# Reshaping a nanobody against a DUF4183 protein

The target is a DUF4183 domain-containing protein from Bacillales.

Target sequence: MPLSIININVNVTGSSTRFFNILATTLTVADGTTIPATAFLNDSGVAATTFPIVTNGYYNFYVNGVLQEGDSYTISASELTFNTVTGLISAGTPLVVEAVEFVTTT

Starting nanobody, numbered sequentially along the chain: EVQLVESGGGLVQPGGSLTLSCAASGFTSDIILMAWYRQAPGKKRELVAYIFSGGYTYYMKSVKGRFTISRDNAKNSVYLQMNSLRAEDTAVYYCAAFERYSYRLYWGQGTLVTVSS

Co-folded model of the target and the binder:
């Protein structure tokens, strides 16, 4: 049987999952301060259990709509951690964790 | 132009009821969440309640069971039904809206609620 060349079609789908925390009280931030994933709500207003693990993509973190520098925080499945940052985040400030995942299909 | 317009504030006696309304316009994307904040003279602004577009609600402890937040997604409007009002509920009440793609909170001008004899 002769060899044939198979044409490979690749599609990339991006998705974004968002998690919201409207601070009920002013948060004092120091290096290593954490906020558990369970303090965040998804797009439907349901409390998160974990943040999704992103294998092909990235996270963004926003404080009142302002994108934070990538080295100023870490995201794990269980929590957001502030890195080398100090200050106050006032009550009523919206915090957003955005998980961006890319999926390749054929 | 983004606008949030509150109405329904006024003078009411202790134990009375009042309904606040807020209409949002000028947004180009979904309003994920609408909220009411209040600020009493000499106090910091505090979150009273919020409601997600999907209907999830949050209330601060001191108002839970007395206040009810609701929204009309078709009108981009939020309401606060305030029952069993107390003197400590006296404040300027601010409507706020959280837009999906800006990730920021927009504010209204405030409406005064006075609870006194």
């Amino acid at each position: 049987m002769p060899l044939s060349i198979i044409n490979i079609n690749v599609n990339v789908t991006g998705s974004s999952t968002r998690f919201f925390n409207i601070l009920a009280t002013t948060l004092t931030v120091a290096d290593g301060t954490t906020i558990p994933a369970t303090a965040f709500l998804n797009d439907s207003g349901v409390a998160a259990t974990t943040f999704p693990i992103v294998t092909n993509g990235y996270y963004n973190f926003y404080v009142n709509g302002v994108l934070q520098e990538g080295d100023s925080y870490t995201i794990s499945a269980s929590e957001l951690t502030f890195n080398t940052v100090t200050g106050l985040i006032s009550a009523g400030t919206p915090l957003v964790v955005e998980a961006v995942e890319f999926v390749t299909t054929t | 132009e983004v606008q949030l317009v509150e109405s329904g504030g006024g003078l009411v006696q202790p134990g009375g009821s009042l309904t606040l309304s807020c209409a949002a316009s000028g947004f180009t994307s979904d309003i994920i969440l609408m909220a009411w904040y209040r600020q009493a003279p000499g106090k910091k602004r505090e979150l009273v309640a919020y409601i997600f577009s999907g209907g999830y609600t949050y209330y601060m402890k001191s108002v839970k069971g007395r206040f009810t937040i609701s929204r009309d997604n078709a009108k981009n409007s939020v309401y606060l039904q305030m029952n069993s009002l107390r003197a400590e509920d006296t404040a300027v009440y601010y409507c706020a809206a959280f837009e999906r793609y800006s990730y920021r909170l927009y504010w209204g001008q405030g409406t005064l609620v006075t609870v006194s004899s």

Every structure and binding outcome here is computed, and nothing has been measured.

## CDR3 and CDR2

The first mutant combines Y103L and R104L in CDR3. The binder's Tyr103 lies against target Arg18, Tyr62 and Val96, hydrogen-bonds to Glu98 and pairs backbone to backbone with Gly65, while its Arg104 only brushes target Asn64 and Gly65. With both changes, the binder is predicted to bind far less avidly, and the starting design remains the template. No reliable complex emerges. Losing the well-connected aromatic ring is the likelier cause, though the changes are not separated.

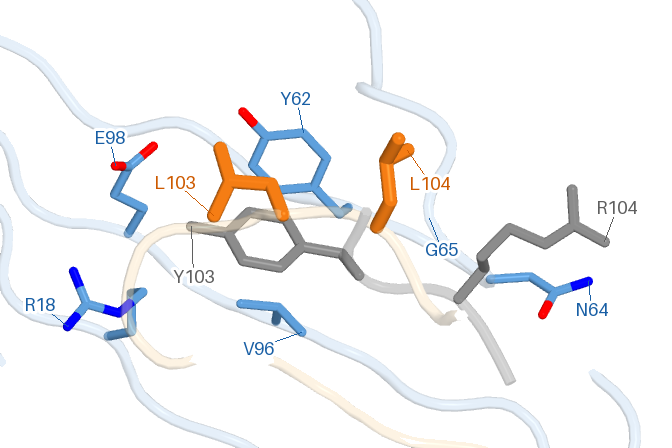
Y103L and R104L near target Arg18, Tyr62, Gly65 and Val96, with old side chains gray, new ones orange and target residues blue. Throughout, dashed lines are the polar contacts of just the one model drawn; the discussion ignores those that don't recur across predictions.

Next come Y56K in CDR2 and Y101E in CDR3. The binder's Tyr56 rests on target Leu41 and Gly45, and its Tyr101 has no lasting partner. The modeled complex suggests tighter binding, and this mutant becomes the template. Lys56 stays against target Gly45 and hydrogen-bonds to its backbone, while Glu101 grazes target Arg18. Elsewhere, binder Phe52 gains target Ser44 and binder Arg100 settles against target Arg18, though binder Phe98 leaves target Val96. The new hydrogen bond or a negative charge near the arginine could each help.

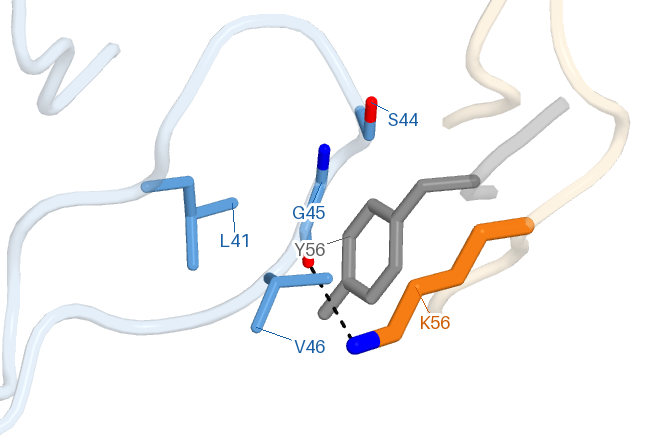
Y56K beside target Leu41, Ser44, Gly45 and Val46.

F98S replaces a CDR3 ring that sits on target Phe20, Ile22 and Pro94. The predicted effect on binding is strongly unfavorable, and the binder can no longer be placed with confidence. Serine is presumably too small and polar to cover this hydrophobic patch on the target's strands.

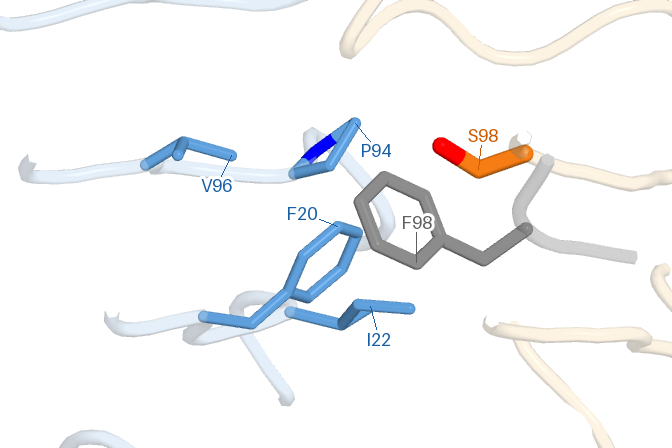
F98S with target Phe20, Ile22, Pro94 and Val96.

In CDR2, F52V alters a residue lying along a target loop at Leu41, Asp43, Ser44 and Gly45. With valine, the binder is expected to bind less avidly. Val52 only skims target Leu41 and Gly45, and the binder's Leu33 and Lys56 stop nestling against target Ile22 and Gly45, respectively. The ring seems both to span the loop and to keep its neighbors seated.

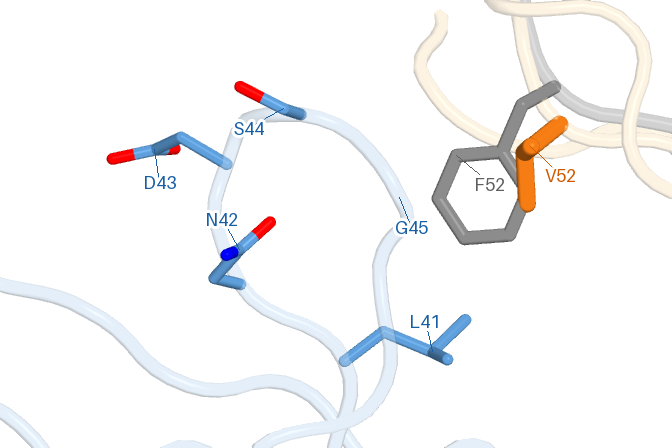
F52V along the target loop from Leu41 to Gly45.

Another mutant carries K56S, S102F and R104K. Binder Lys56 bonds to target Gly45, Ser102 lightly meets that same glycine, and Arg104 skirts target Asn64, Gly65 and Pro94. The model suggests looser binding than the template's. Yet Ser56 hydrogen-bonds to the backbones of target Ser44 and Gly45, binder Phe102 and Lys104 remain peripheral, and binder Phe98 regains target Val96. The contacts do not explain the decline.

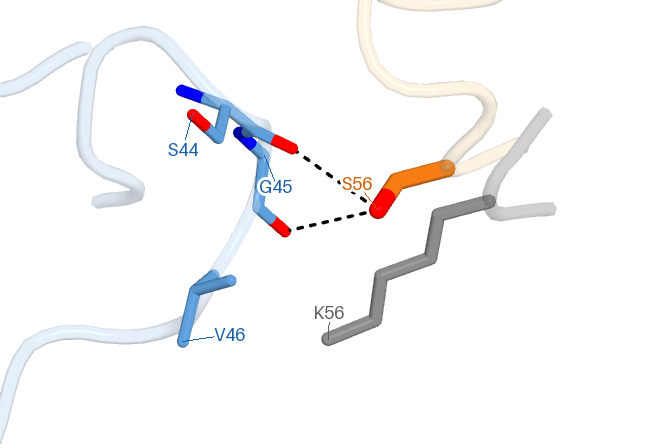
K56S near target Ser44, Gly45 and Val46.

## The target's strands and the neighboring loop

I32L, F98L and Y103F arrive together. Ile32, in CDR1, touches target Phe20 and Asp43; binder Phe98 covers target Phe20, Ile22 and Pro94; and binder Tyr103 meets target Arg18, Tyr62, Gly65 and Val96. The computed call is neutral, so the template stays. Leu32 keeps its partners, Leu98 gives up target Ile22, and Phe103 keeps the tyrosine's contacts while adding target Phe20. These hydrophobic swaps look tolerable, although gains and losses could be canceling.

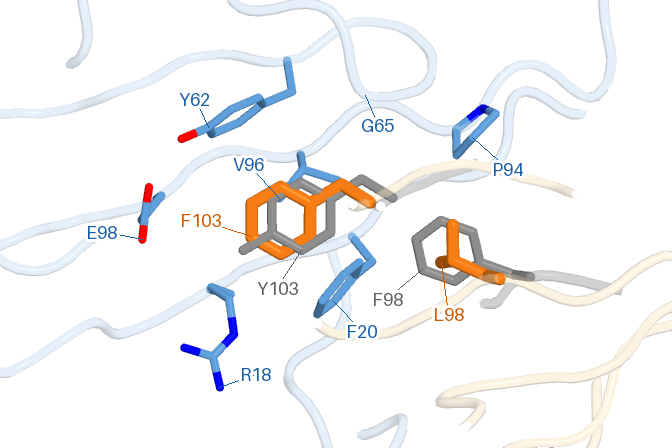
Y103F and F98L among target Arg18, Phe20, Tyr62, Pro94 and Val96.

K56R and Y103W enlarge two binder residues that hydrogen-bond to the target backbone, at Gly45 and Gly65 respectively. In the prediction, this mutant binds less avidly. Arg56 behaves much as lysine does, while Trp103 adds target Phe20 but loses the Gly65 bond. Binder Phe52 also slips off target Asp43 and Ser44. The extra bulk may shift the binder, though neither change can be singled out.

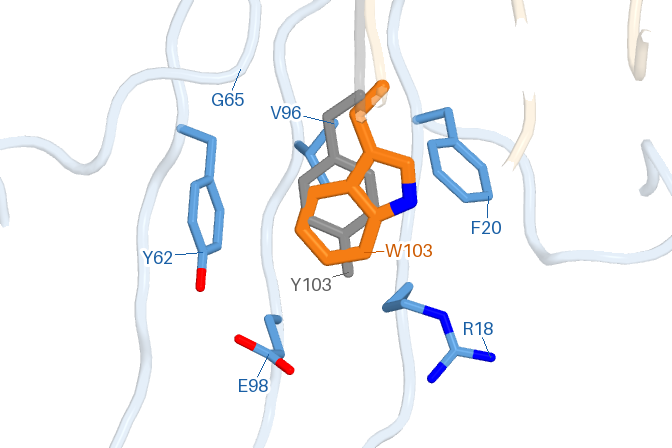
Y103W with target Arg18, Phe20, Tyr62, Gly65 and Val96.

L33E, F52L and L105I involve all three CDRs. Binder Leu33 leans on target Ile22, Phe52 follows the target loop from Leu41 to Gly45, and Leu105 contacts target Ile22, Gly92 and Pro94. Modeling suggests much looser binding, with no dependable docking arrangement. A carboxylate against hydrophobic Ile22 is a plausible culprit, as is the loss of the CDR2 ring.

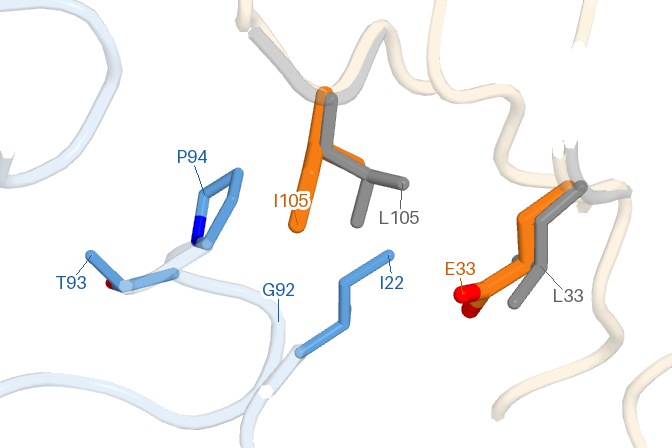
L105I and L33E, overlaid on the template's pose, near target Ile22, Gly92 and Pro94.

Y50T shortens a CDR2 side chain that rests on target Leu41. The predicted effect is unfavorable. Thr50 makes no persistent contact, and although binder Leu33 picks up target Phe20, that does not compensate. Threonine probably lacks the reach this position needs.

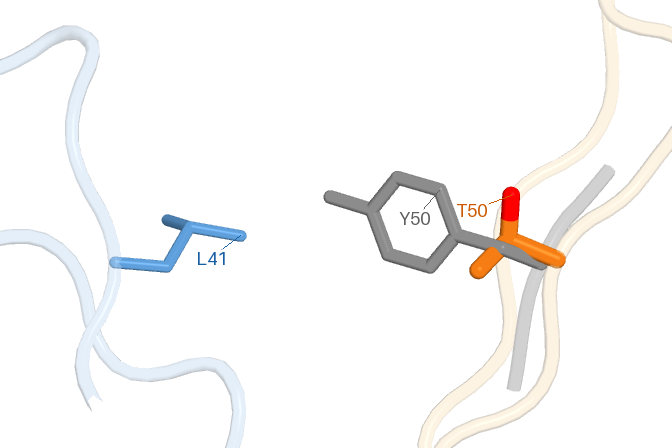
Y50T and target Leu41.

E101Y restores the tyrosine at a binder position that just grazes target Arg18, and Y103P replaces the ring lying on target Arg18, Tyr62 and Val96. With this pair, the binder is expected to hold the target less avidly. Tyr101 stays marginal, and Pro103 retains only target Tyr62. Proline has no amide hydrogen and constrains the loop, which may explain why the backbone bond to target Gly65 also disappears.

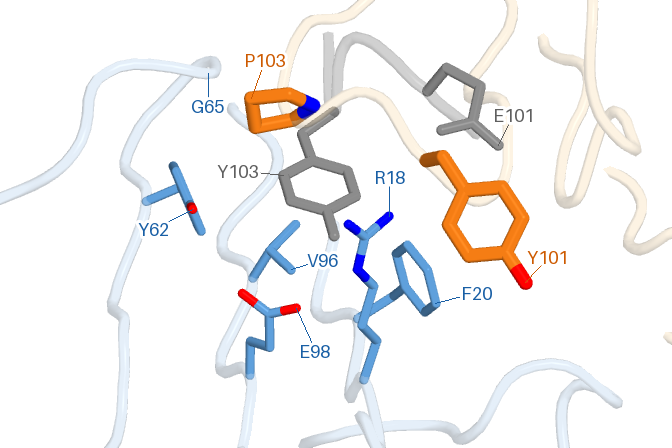
Y103P and E101Y near target Arg18, Tyr62, Gly65 and Val96.

F52E, R100I and Y103D redistribute charge. Binder Phe52 and Tyr103 cover the target's loop and strands, respectively, while binder Arg100 forms a salt bridge with target Asp43 and lies against the like-charged target Arg18. The calculation points to far looser binding and finds no convincing complex. Trading two contact rings for carboxylates while removing a salt bridge probably outweighs any relief from repulsion between the arginines.

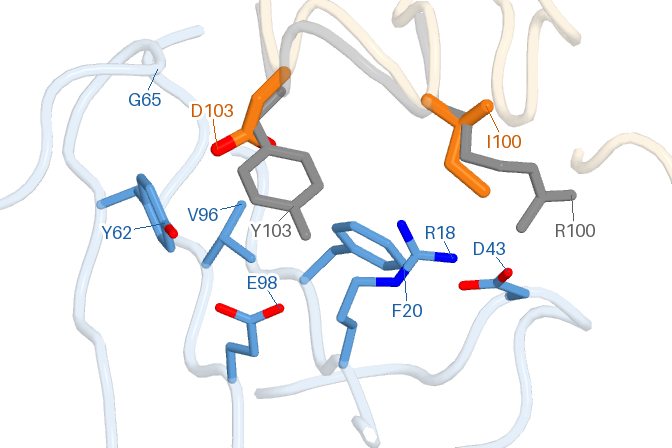
Y103D and R100I, overlaid on the template's pose, with target Arg18, Asp43, Tyr62 and Glu98.

## Around the target's Phe20, Gly45 and Gly65

F98M returns to the CDR3 ring over target Phe20, Ile22 and Pro94. The computed call is favorable, and this mutant is the new template. Met98 contacts target Phe20, Pro94 and Val96. Farther off, framework Leu47 reaches target Ile22, and binder Tyr58 meets target Leu41 and bonds to the Gly45 backbone, though binder Phe52 leaves target Asp43. A flexible hydrophobic chain may let the whole binding face settle more comfortably.

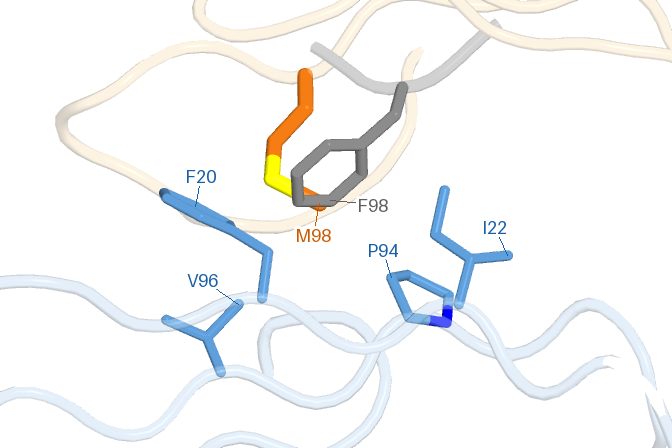
F98M among target Phe20, Ile22, Pro94 and Val96.

Y50F and K56F both fall in CDR2, where Tyr50 now touches target Ile22 and Leu41, and Lys56 lies against target Gly45. With these changes, predicted binding is far weaker. Phe50 keeps both partners and Phe56 adds target Leu41, but binder Tyr58 loses its hold on target Leu41 and Gly45. The new ring at 56 may displace Tyr58, or the hydroxyl at 50 may matter in a way the contacts do not show.

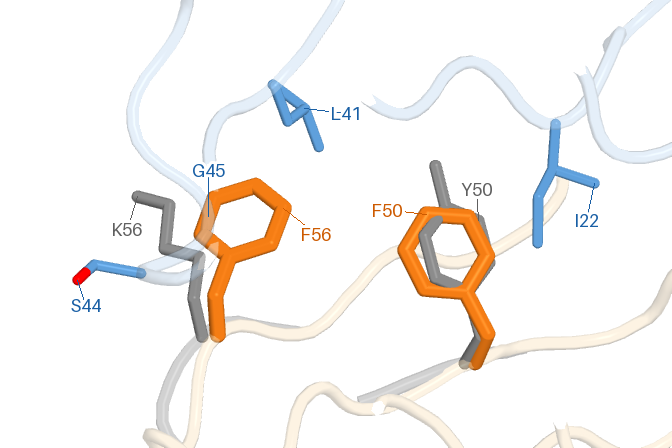
Y50F and K56F with target Ile22, Leu41, Ser44 and Gly45.

S102G removes a CDR3 side chain at a position only glancingly in touch with target Gly65. The modeled complex suggests that binding loosens. Gly102 skims target Tyr62 and Gly65, and the adjacent binder Tyr103 loses its backbone bond to Gly65. Glycine probably makes this stretch of the loop too mobile.

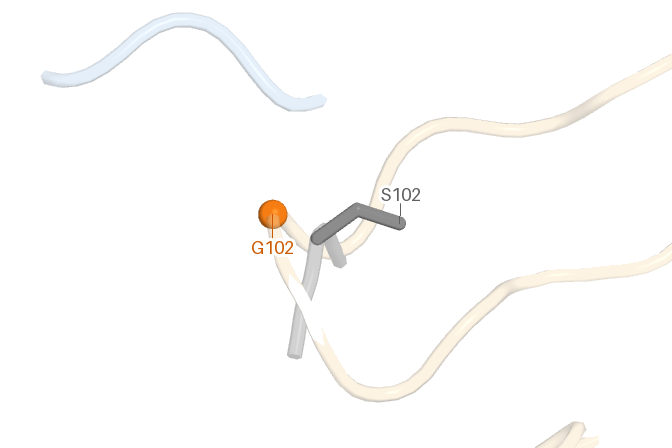
S102G, with no target residue near enough to be drawn.

G54T, E99D and Y103F come as a set. Neither Gly54 in CDR2 nor Glu99 in CDR3 has a steady partner, whereas binder Tyr103 contacts target Arg18, Phe20, Tyr62 and Val96 and hydrogen-bonds to Gly65 and Glu98. The prediction is favorable, and all three changes enter the template. Thr54 rests on target Ser44 and bonds to its backbone, while Asp99 remains unengaged. Phe103 gives up target Glu98 and keeps the rest. The new grip on Ser44 is an attractive explanation, but no mutant isolates it.

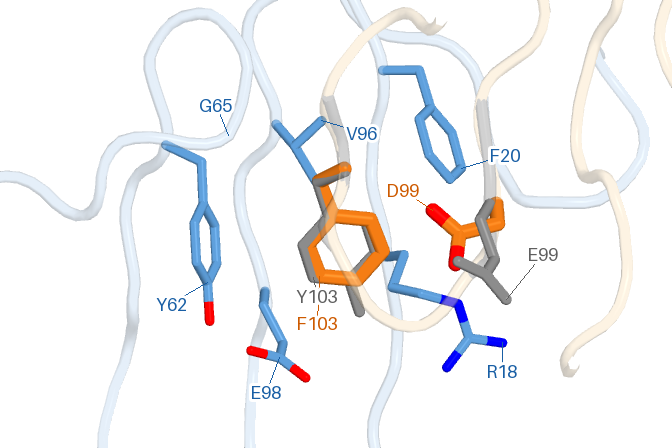
Y103F and E99D, with target Arg18, Phe20, Tyr62, Val96 and Glu98.

M98F puts the original ring back where the binder's methionine touches target Phe20, Pro94 and Val96. With this reversion, the binder is predicted to bind less avidly. Phe98 misses target Pro94, framework Met60 loses target Ala24, and binder Phe103 leaves target Phe20, despite some new contacts elsewhere. Methionine is thus preferred in two backgrounds, perhaps because it adapts to the patch better than a rigid ring.

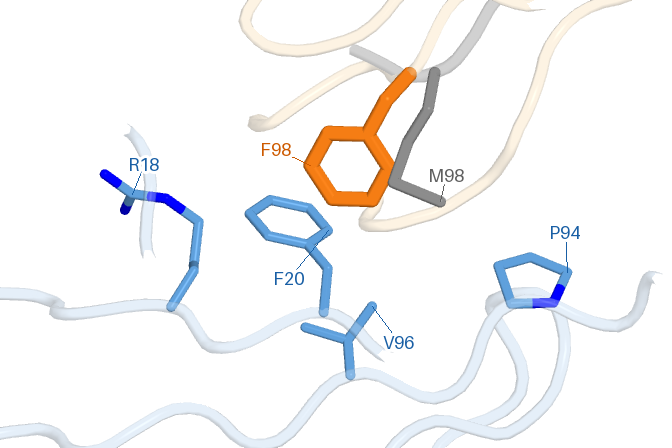
M98F near target Arg18, Phe20, Pro94 and Val96.

R104A trims a CDR3 side chain that now lies against target Asn64. The model suggests essentially unchanged binding, and the template keeps its arginine. Ala104 merely brushes target Gly65, while binder Phe103 gains target Glu98 and loses its backbone bond to Gly65. The arginine seems dispensable, and losing that bond evidently need not be costly in every setting.

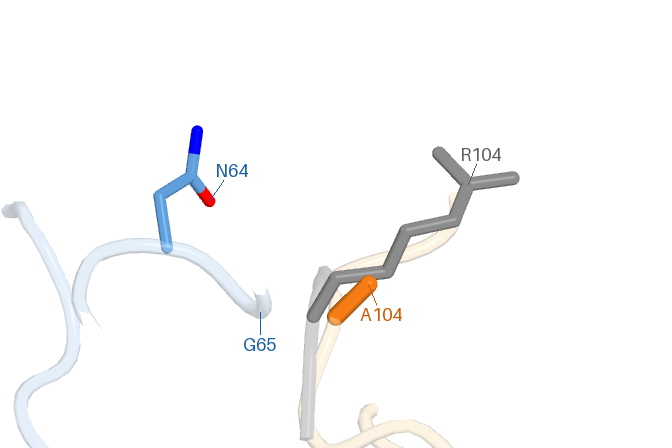
R104A beside target Asn64 and Gly65.

## CDR1 together with CDR2

I32L and Y50V alter binder Ile32, which sits on target Phe20, and binder Tyr50, which bridges target Ile22 and Leu41. The computed verdict is strongly unfavorable, with no trustworthy placement of the binder. Since I32L appears earlier in a neutral mutant and Y50T hurts on its own, the shortened residue at 50 is the likelier cause.

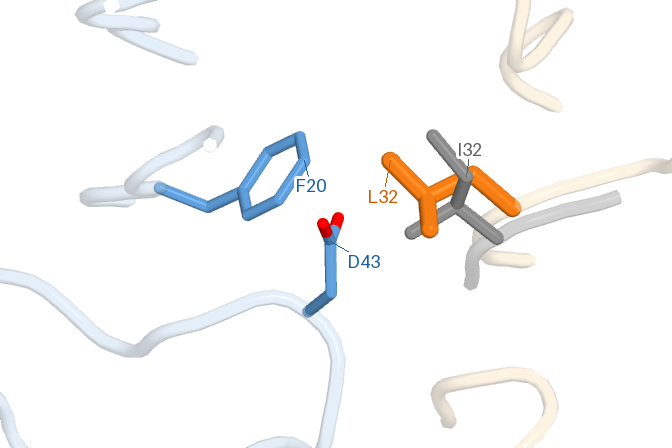
I32L with target Phe20 and Asp43.

L33H and F52T replace binder Leu33, against target Ile22, and binder Phe52, against target Phe20, Leu41, Ser44 and Gly45. With both, the binder is expected to bind far less avidly, and no well-defined complex forms in the model. Making these two hydrophobic contacts more polar probably undermines the fit, though their shares cannot be told apart.

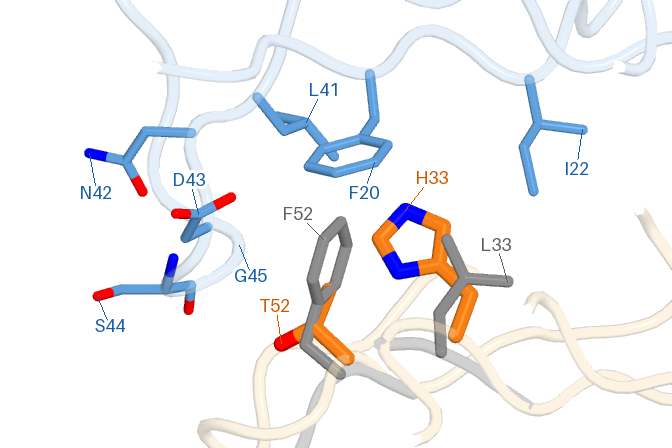
F52T and L33H, overlaid on the template's pose, near target Phe20, Ile22, Leu41 and Gly45.

## The whole interface

The best design carries G54T, Y56K, F98M, E99D, Y101E and Y103F. It is predicted to bind far better than the starting nanobody, and its interface is modeled with confidence.

Final sequence: EVQLVESGGGLVQPGGSLTLSCAASGFTSDIILMAWYRQAPGKKRELVAYIFSTGKTYYMKSVKGRFTISRDNAKNSVYLQMNSLRAEDTAVYYCAAMDRESFRLYWGQGTLVTVSS

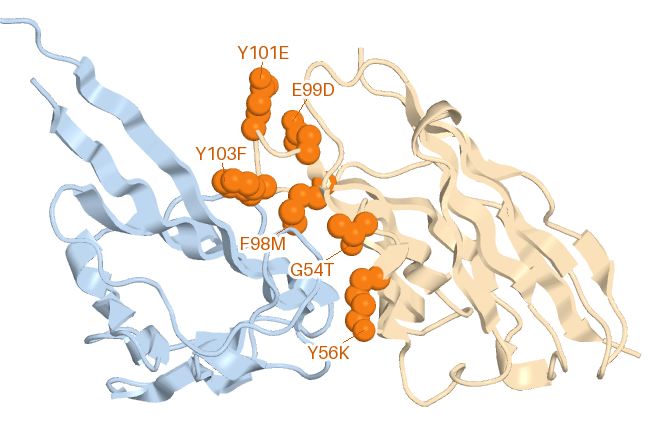
The final complex, with the target pale blue, the binder pale orange and side chains that differ from the start as orange spheres.

The predictions favor a binder that covers the target's hydrophobic strand residues Phe20, Ile22, Pro94 and Val96. At binder position 98, methionine does better than phenylalanine, and serine does far worse. Position 103 suits phenylalanine or tyrosine, lying against target Arg18, Tyr62 and Val96. Binder Ile32, Leu33, Leu47 and Leu105 complete the nonpolar cover, and framework Tyr37 hydrogen-bonds to target Gly92.

At the target loop from Leu41 to Gly45, the favored arrangement is a pair of binder rings, Tyr50 and Phe52, with Thr54 and Tyr58 hydrogen-bonding to the target backbone and Lys56 alongside. The support for Thr54 and Lys56, like that for Asp99 and Glu101, comes only from combined changes.

The models argue against shortening binder residues 50 or 52, making 98 small and polar, or putting glycine at 102. With less certainty, because other changes accompany them, they also disfavor polar residues at 33, an aromatic ring at 56, and leucine, proline, aspartate or tryptophan at 103.